The starting design is a 67-residue helical minibinder that lays its second and third helices against an MD-2-related lipid-recognition domain-containing protein from Sophophora.

Target sequence: MCKFIKLINIILLLYLVKEISTAVEFTNVKCNSWNKTFADFEYCHLKSINRSFKYLSLKVNLYKVPITKVKVNFSLLKRYNGYKPFLYNITVDACKVLRQPKSNLIFGFFYGLFKKHSNMNHTCPYDHDIIVEKLPTSFLNQQITGELKFPHGEYLFHSDWYAYGVNRATVDFYYSLS

Starting design: ELEAFKKHMKRLDELAEKYKDKPAGQALIKNPQDNGRKIMKKYGDKAEQIFEDLYEALDFIVQLIEQ

Backbone model:
Amino acid sequence: MCKFIKLINIILLLYLVKEISTAVEFTNVKCNSWNKTFADFEYCHLKSINRSFKYLSLKVNLYKVPITKVKVNFSLLKRYNGYKPFLYNITVDACKVLRQPKSNLIFGFFYGLFKKHSNMNHTCPYDHDIIVEKLPTSFLNQQITGELKFPHGEYLFHSDWYAYGVNRATVDFYYSLS
Amino acid sequence: ELEAFKKHMKRLDELAEKYKDKPAGQALIKNPQDNGRKIMKKYGDKAEQIFEDLYEALDFIVQLIEQ
Repeated sequence: MCKFIKLINIILLLYLVKEISTAVEFTNVKCNSWNKTFADFEYCHLKSINRSFKYLSLKVNLYKVPITKVKVNFSLLKRYNGYKPFLYNITVDACKVLRQPKSNLIFGFFYGLFKKHSNMNHTCPYDHDIIVEKLPTSFLNQQITGELKFPHGEYLFHSDWYAYGVNRATVDFYYSLS
Repeated sequence: ELEAFKKHMKRLDELAEKYKDKPAGQALIKNPQDNGRKIMKKYGDKAEQIFEDLYEALDFIVQLIEQ
């Protein structure tokens, strides 16, 4: 009798943990190059293990290496009637913040989301292709706890990449919190 | 309308004061405050839900990073 009660409680706990763990879902990714003689995406896709576990992979071929001057605008949007600006919109010198990630707490937070799944683990110059492989939702789920969690809804993480003052590419991550 | 804007910006200012002595406080809150002002100018009274979400998200992020 005691073992059945413990089993039922474990099953209920696993169900509740599953609901919390499936709070974050990648829904789309879009990658655009604005100058294919400078850089282009070899691939940019979202792959599903199941509805709750997706991961992102992308590769950027860099044709004008070495790259020594990069700025990035990171902006977060939330869907209301259309996607509208929400929370953060920052522009950083990518080479500077990659040299000293702790110098910018907002960059450090977002860089931590993909660092371990990418070869963007050093500062400029860049003379190799850029790869993000199998970036999972599980890391984002660690940022959401209980009833004090981040607001539910549909989000867009938008990034504009500038090399030598010219907008060369955009990378858009779409995700939902439920 | 204008009173709702003042109310929400005051709540964000109180949040900034709450975390004034924390390393993450000013670094993480300033940009959302500036963006909040832009959102209110563009959307006016329709920004109410955006501000409620903004406050909740920012308070959570600062607490999480300060752990």

All structures here are computed, and every change in binding is a prediction rather than a measurement.

The binder's second helix follows the target from Lys84 to Ile90, hydrogen bonding to its backbone. The third helix covers a hydrophobic patch formed by the target's Phe86, Leu87, Phe150 and Pro151, and at its edge binder Asp53 makes a salt bridge with target Lys78 and a hydrogen bond with Tyr80. Each candidate makes one swap in the running best, initially this design.

The first swap, N31E, replaces a second-helix asparagine that rests against the target's Tyr88 and Ile90 and hydrogen bonds to the backbone of Asn89. It is predicted to be strongly deleterious. The binder cannot be placed reliably, perhaps because glutamate is longer, charged and unable to donate a hydrogen bond.

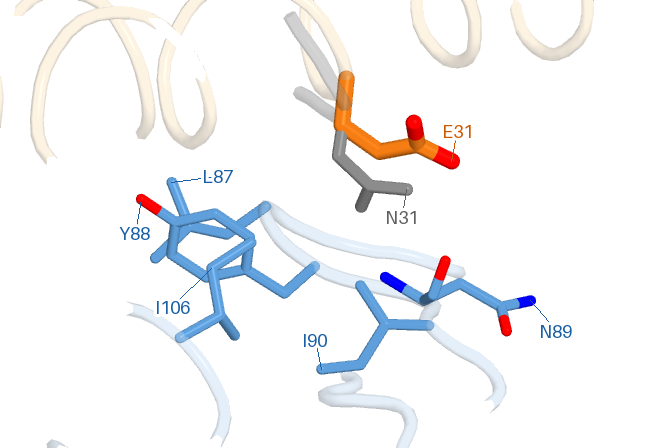
N31E laid onto the earlier pose, with the old side chain gray, the new one orange and target Leu87 through Ile90 and Ile106 blue. Here and below, any dashes link polar atoms that lie close in one sampled model; the description keeps to bonds found in a majority of the models.

D59P changes a third-helix aspartate with no lasting target contact. The candidate is far superior by the score and becomes the running best. Pro59 makes no lasting contact either, but binder Leu54 gains target Phe86 and binder Phe60 gains target Phe109, while some packing on target Leu87 is lost. Proline often bends helices, so it may reseat this one.

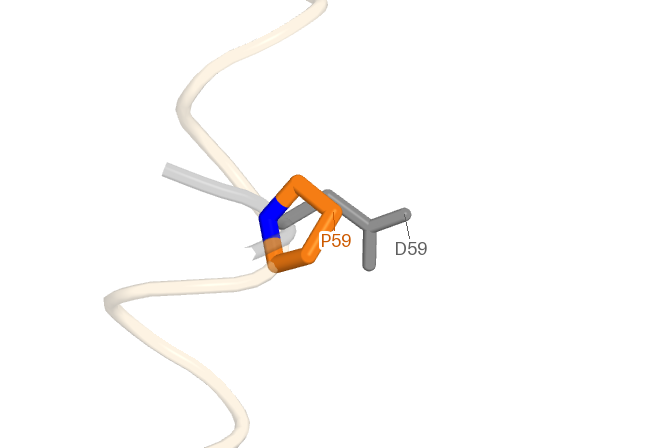
D59P, with no target residue near enough to draw.

N31V puts valine in place of the asparagine touching target Tyr88, Asn89 and Ile90. By the score it is far inferior, and no dependable pose emerges. With both a charged and a hydrophobic replacement faring badly, the amide's backbone hydrogen bond is probably what matters.

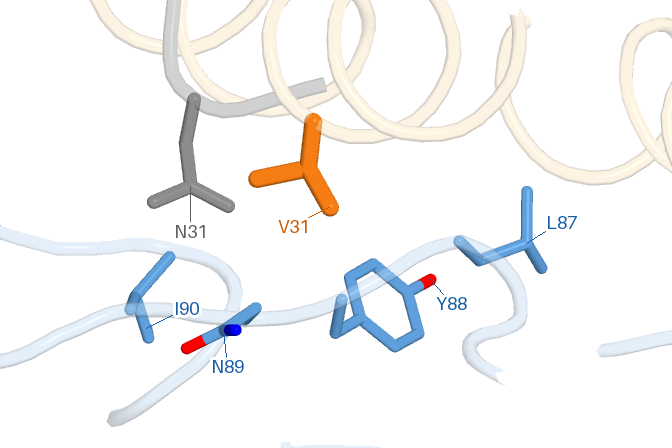
N31V beside target Leu87, Tyr88, Asn89 and Ile90.

In the third helix, A57Y enlarges an alanine that sits against target Phe86 and Phe150. This is predicted to be highly deleterious. The binder's placement becomes uncertain, suggesting that this version of the interface cannot accommodate the ring.

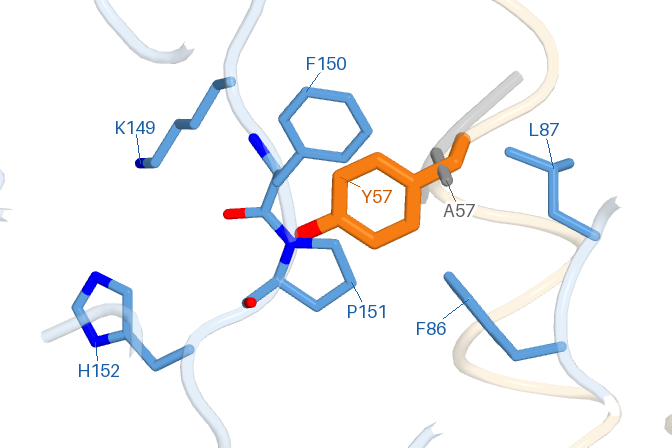
A57Y among target Phe86, Leu87 and Lys149 through His152.

Y43Q removes a second-helix ring that lies on target Lys84 and Pro85. The result is much inferior by the score. Gln43 holds no steady contact, and although binder Lys46 reaches target Tyr80 and Asn81, binder Asn31 loses its backbone hydrogen bond. The ring may help position the whole helix.

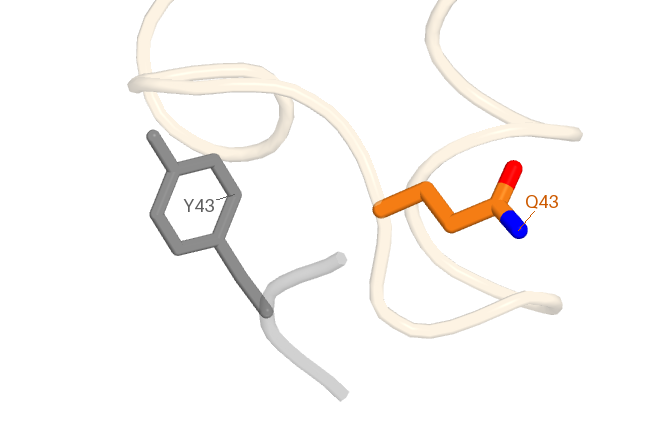
Y43Q, with the old binder laid onto the new pose and no target residue close enough to show.

L54Y alters a third-helix leucine in contact with target Phe86 and Leu87. The swap is predicted to be neutral and is not kept. Tyr54 retains those partners and hydrogen bonds to the backbone of target Pro85, a gain possibly offset by packing lost nearby on target Tyr80 and Lys84.

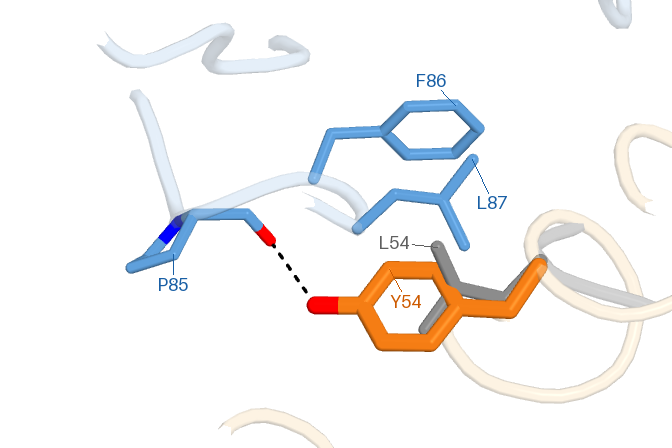
L54Y against target Pro85, Phe86 and Leu87.

Y43D substitutes a short acid for the tyrosine on target Lys84 and Pro85. It is predicted to be severely deleterious. Asp43 forms a salt bridge with Lys84, but the pose shifts and binder Asn31 again loses its hydrogen bond. Charge pairing apparently cannot replace the ring's broad surface.

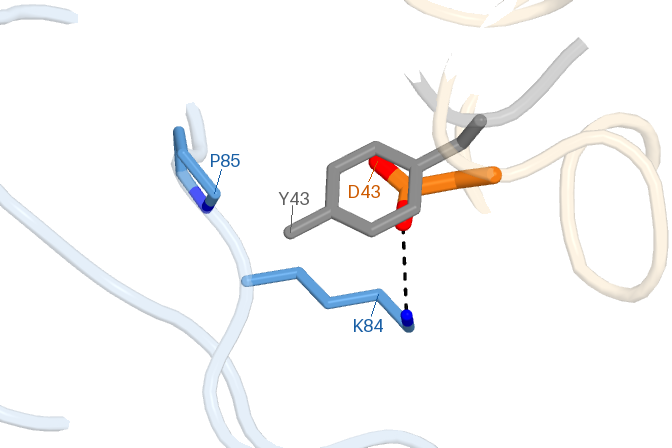
Y43D next to target Lys84 and Pro85.

L54Q brings an amide to the site where leucine touches target Phe86 and Leu87. Superior by the score, this candidate becomes the running best. Gln54 preserves that packing and hydrogen bonds to the backbone of target Pro85 and Leu87. Since tyrosine reaches Pro85 without benefit, the bond to Leu87 is the likelier cause.

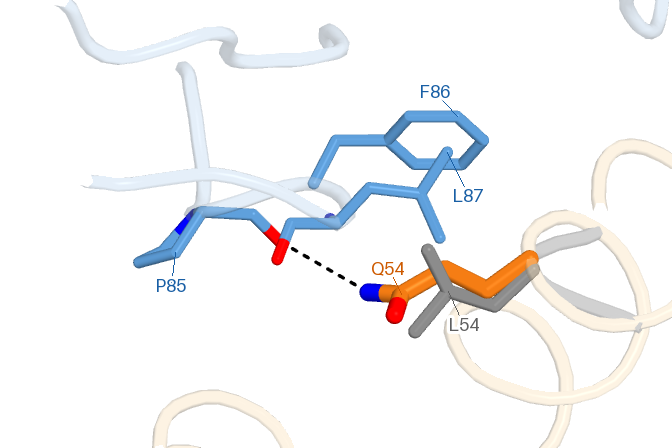
L54Q with target Pro85, Phe86 and Leu87.

I50T shortens a third-helix isoleucine that leans on target Tyr80 and Lys84. The predicted effect is neutral, so isoleucine stays. Thr50 keeps Tyr80 and exchanges the Lys84 contact for a hydrogen bond to the backbone of target Pro85, while packing on target Phe109 is lost elsewhere. Gains and losses seem to cancel.

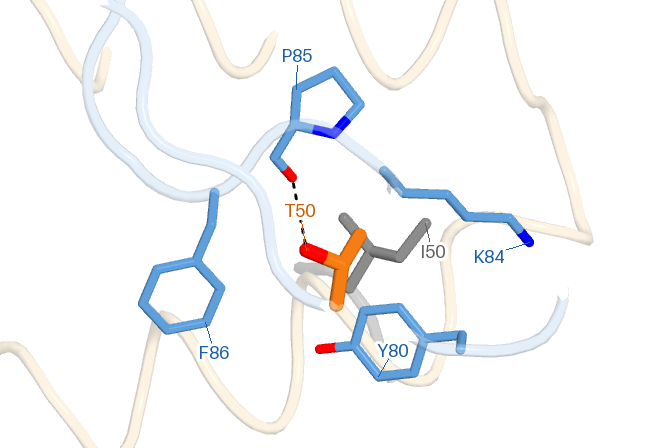
I50T near target Tyr80, Lys84, Pro85 and Phe86.

Near the binder's C terminus, L64S replaces a leucine touching target Phe109. The candidate is level by the score and is set aside. Ser64 instead meets target Leu148 and hydrogen bonds to the backbone of Lys149, and second-helix contacts rearrange. This end seems able to settle in more than one way.

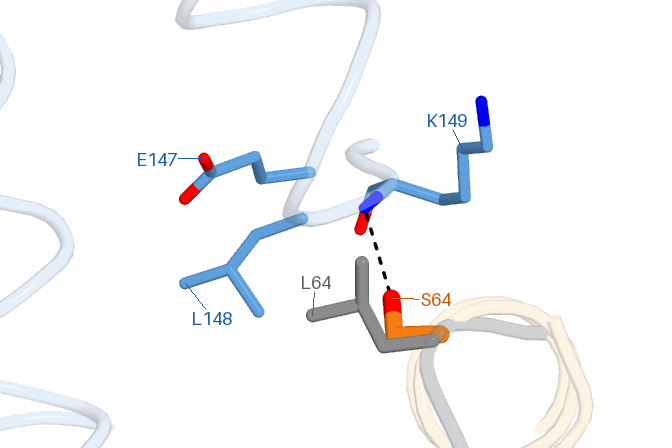
L64S near target Glu147, Leu148 and Lys149, with the old binder laid onto the new pose.

P32I exchanges a second-helix proline that contacts target Leu87 and Tyr88. The swap is predicted to be beneficial and joins D59P and L54Q in the running best. Ile32 touches only Leu87, and its neighbours also release Tyr88, while binder Ala57 gains target Leu87 and Pro151. A more regular helix may contribute, as the contacts alone do not explain the gain.

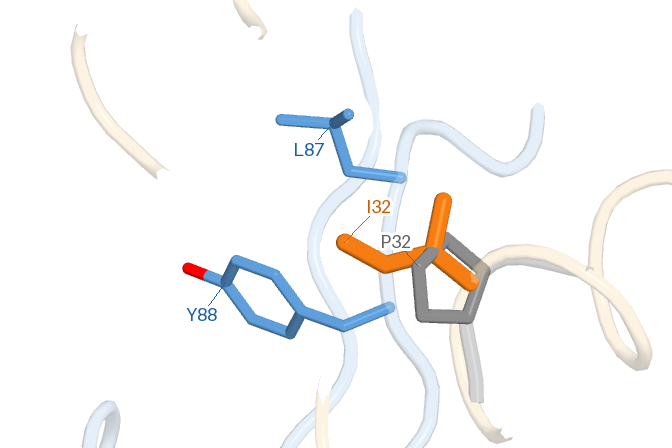
P32I beside target Leu87 and Tyr88.

A57Y is now made in this background, where the alanine touches target Phe86, Leu87, Phe150 and Pro151. Here it is predicted to be neutral, and alanine is retained. Tyr57 keeps those contacts and adds target Tyr155. The intervening L54Q and P32I swaps may have made room for the ring, though their roles cannot be separated.

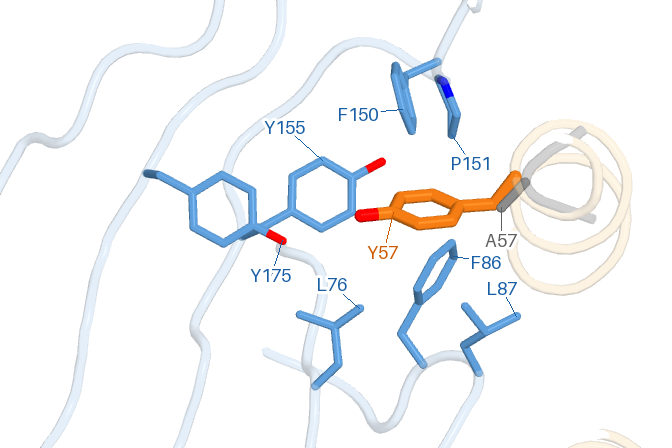
A57Y surrounded by target Leu76, Phe86, Leu87, Phe150, Pro151, Tyr155 and Tyr175.

A27E adds a charge at a second-helix alanine with no regular target partner. The score is about the same, leaving the running best unchanged. Glu27 only grazes target Ser103 and probably remains mostly in solvent.

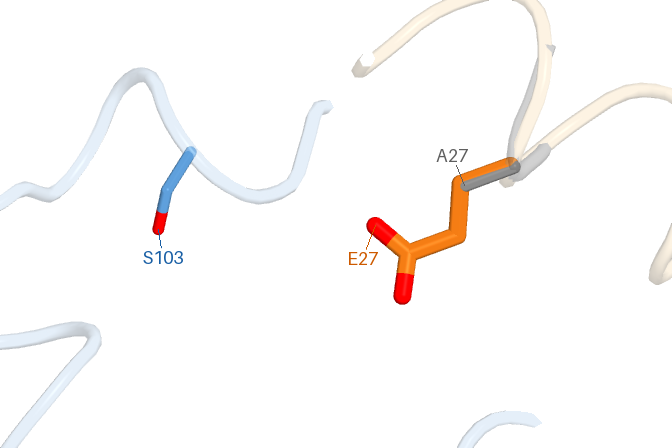
A27E near target Ser103.

Q54E converts to an acid the glutamine that lies against target Phe86 and Leu87 and bonds to the latter's backbone. It is predicted to be neutral and is not carried forward. Glu54 makes the same contacts, suggesting that a hydrogen bond acceptor of this reach suffices, charged or not.

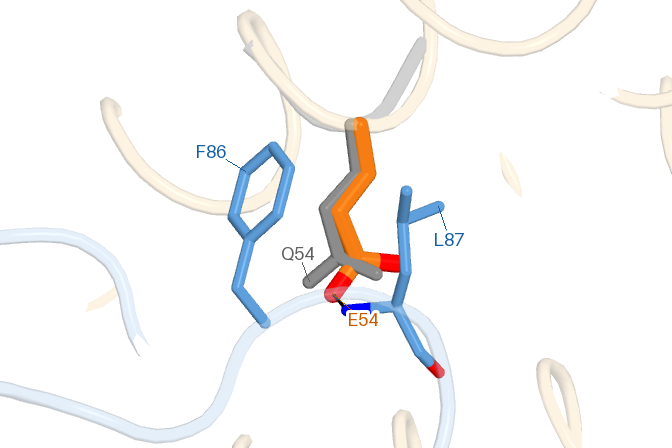
Q54E against target Phe86 and Leu87.

I39L moves the branch point of a second-helix side chain resting on target Pro85. The candidate is neither superior nor inferior by the score, and isoleucine remains. Leu39 still covers Pro85, which may be enough, even though binder Asn35 loses its hydrogen bond to the backbone of target Leu87.

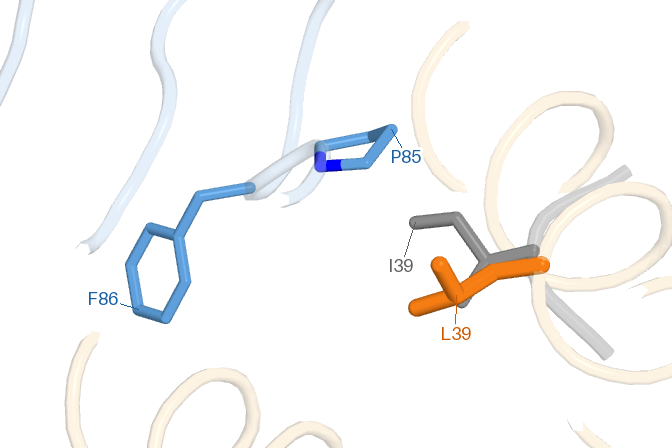
I39L beside target Pro85 and Phe86.

The best design overall carries D59P, L54Q and P32I. It is far superior to the start by the score, and its interface is predicted with confidence.

Final design: ELEAFKKHMKRLDELAEKYKDKPAGQALIKNIQDNGRKIMKKYGDKAEQIFEDQYEALPFIVQLIEQ

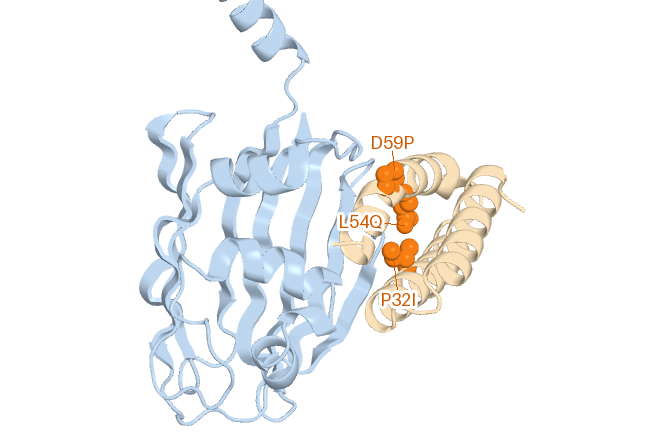
The final complex, with the target pale blue, the binder pale orange and side chains that differ from the start as orange spheres.

The predictions favor a binder that hydrogen bonds to the target's backbone around Leu87 and Asn89 while covering the hydrophobic surface alongside. On the binder, that means asparagine at 31, glutamine or glutamate at 54, isoleucine over proline at 32, and a tyrosine at 43 lying on target Lys84 and Pro85. Proline is favored over aspartate at 59, apparently indirectly. Binder Leu28, Asp53 and Phe60 also sit in the modelled interface but are untested, while positions 27, 39, 50 and 64 tolerate the swaps tried. The predictions argue against glutamate or valine at 31 and against glutamine or aspartate at 43, even where a salt bridge results. Alanine is the safer choice at 57, where tyrosine is at best neutral and its fit depends on the rest of the binder.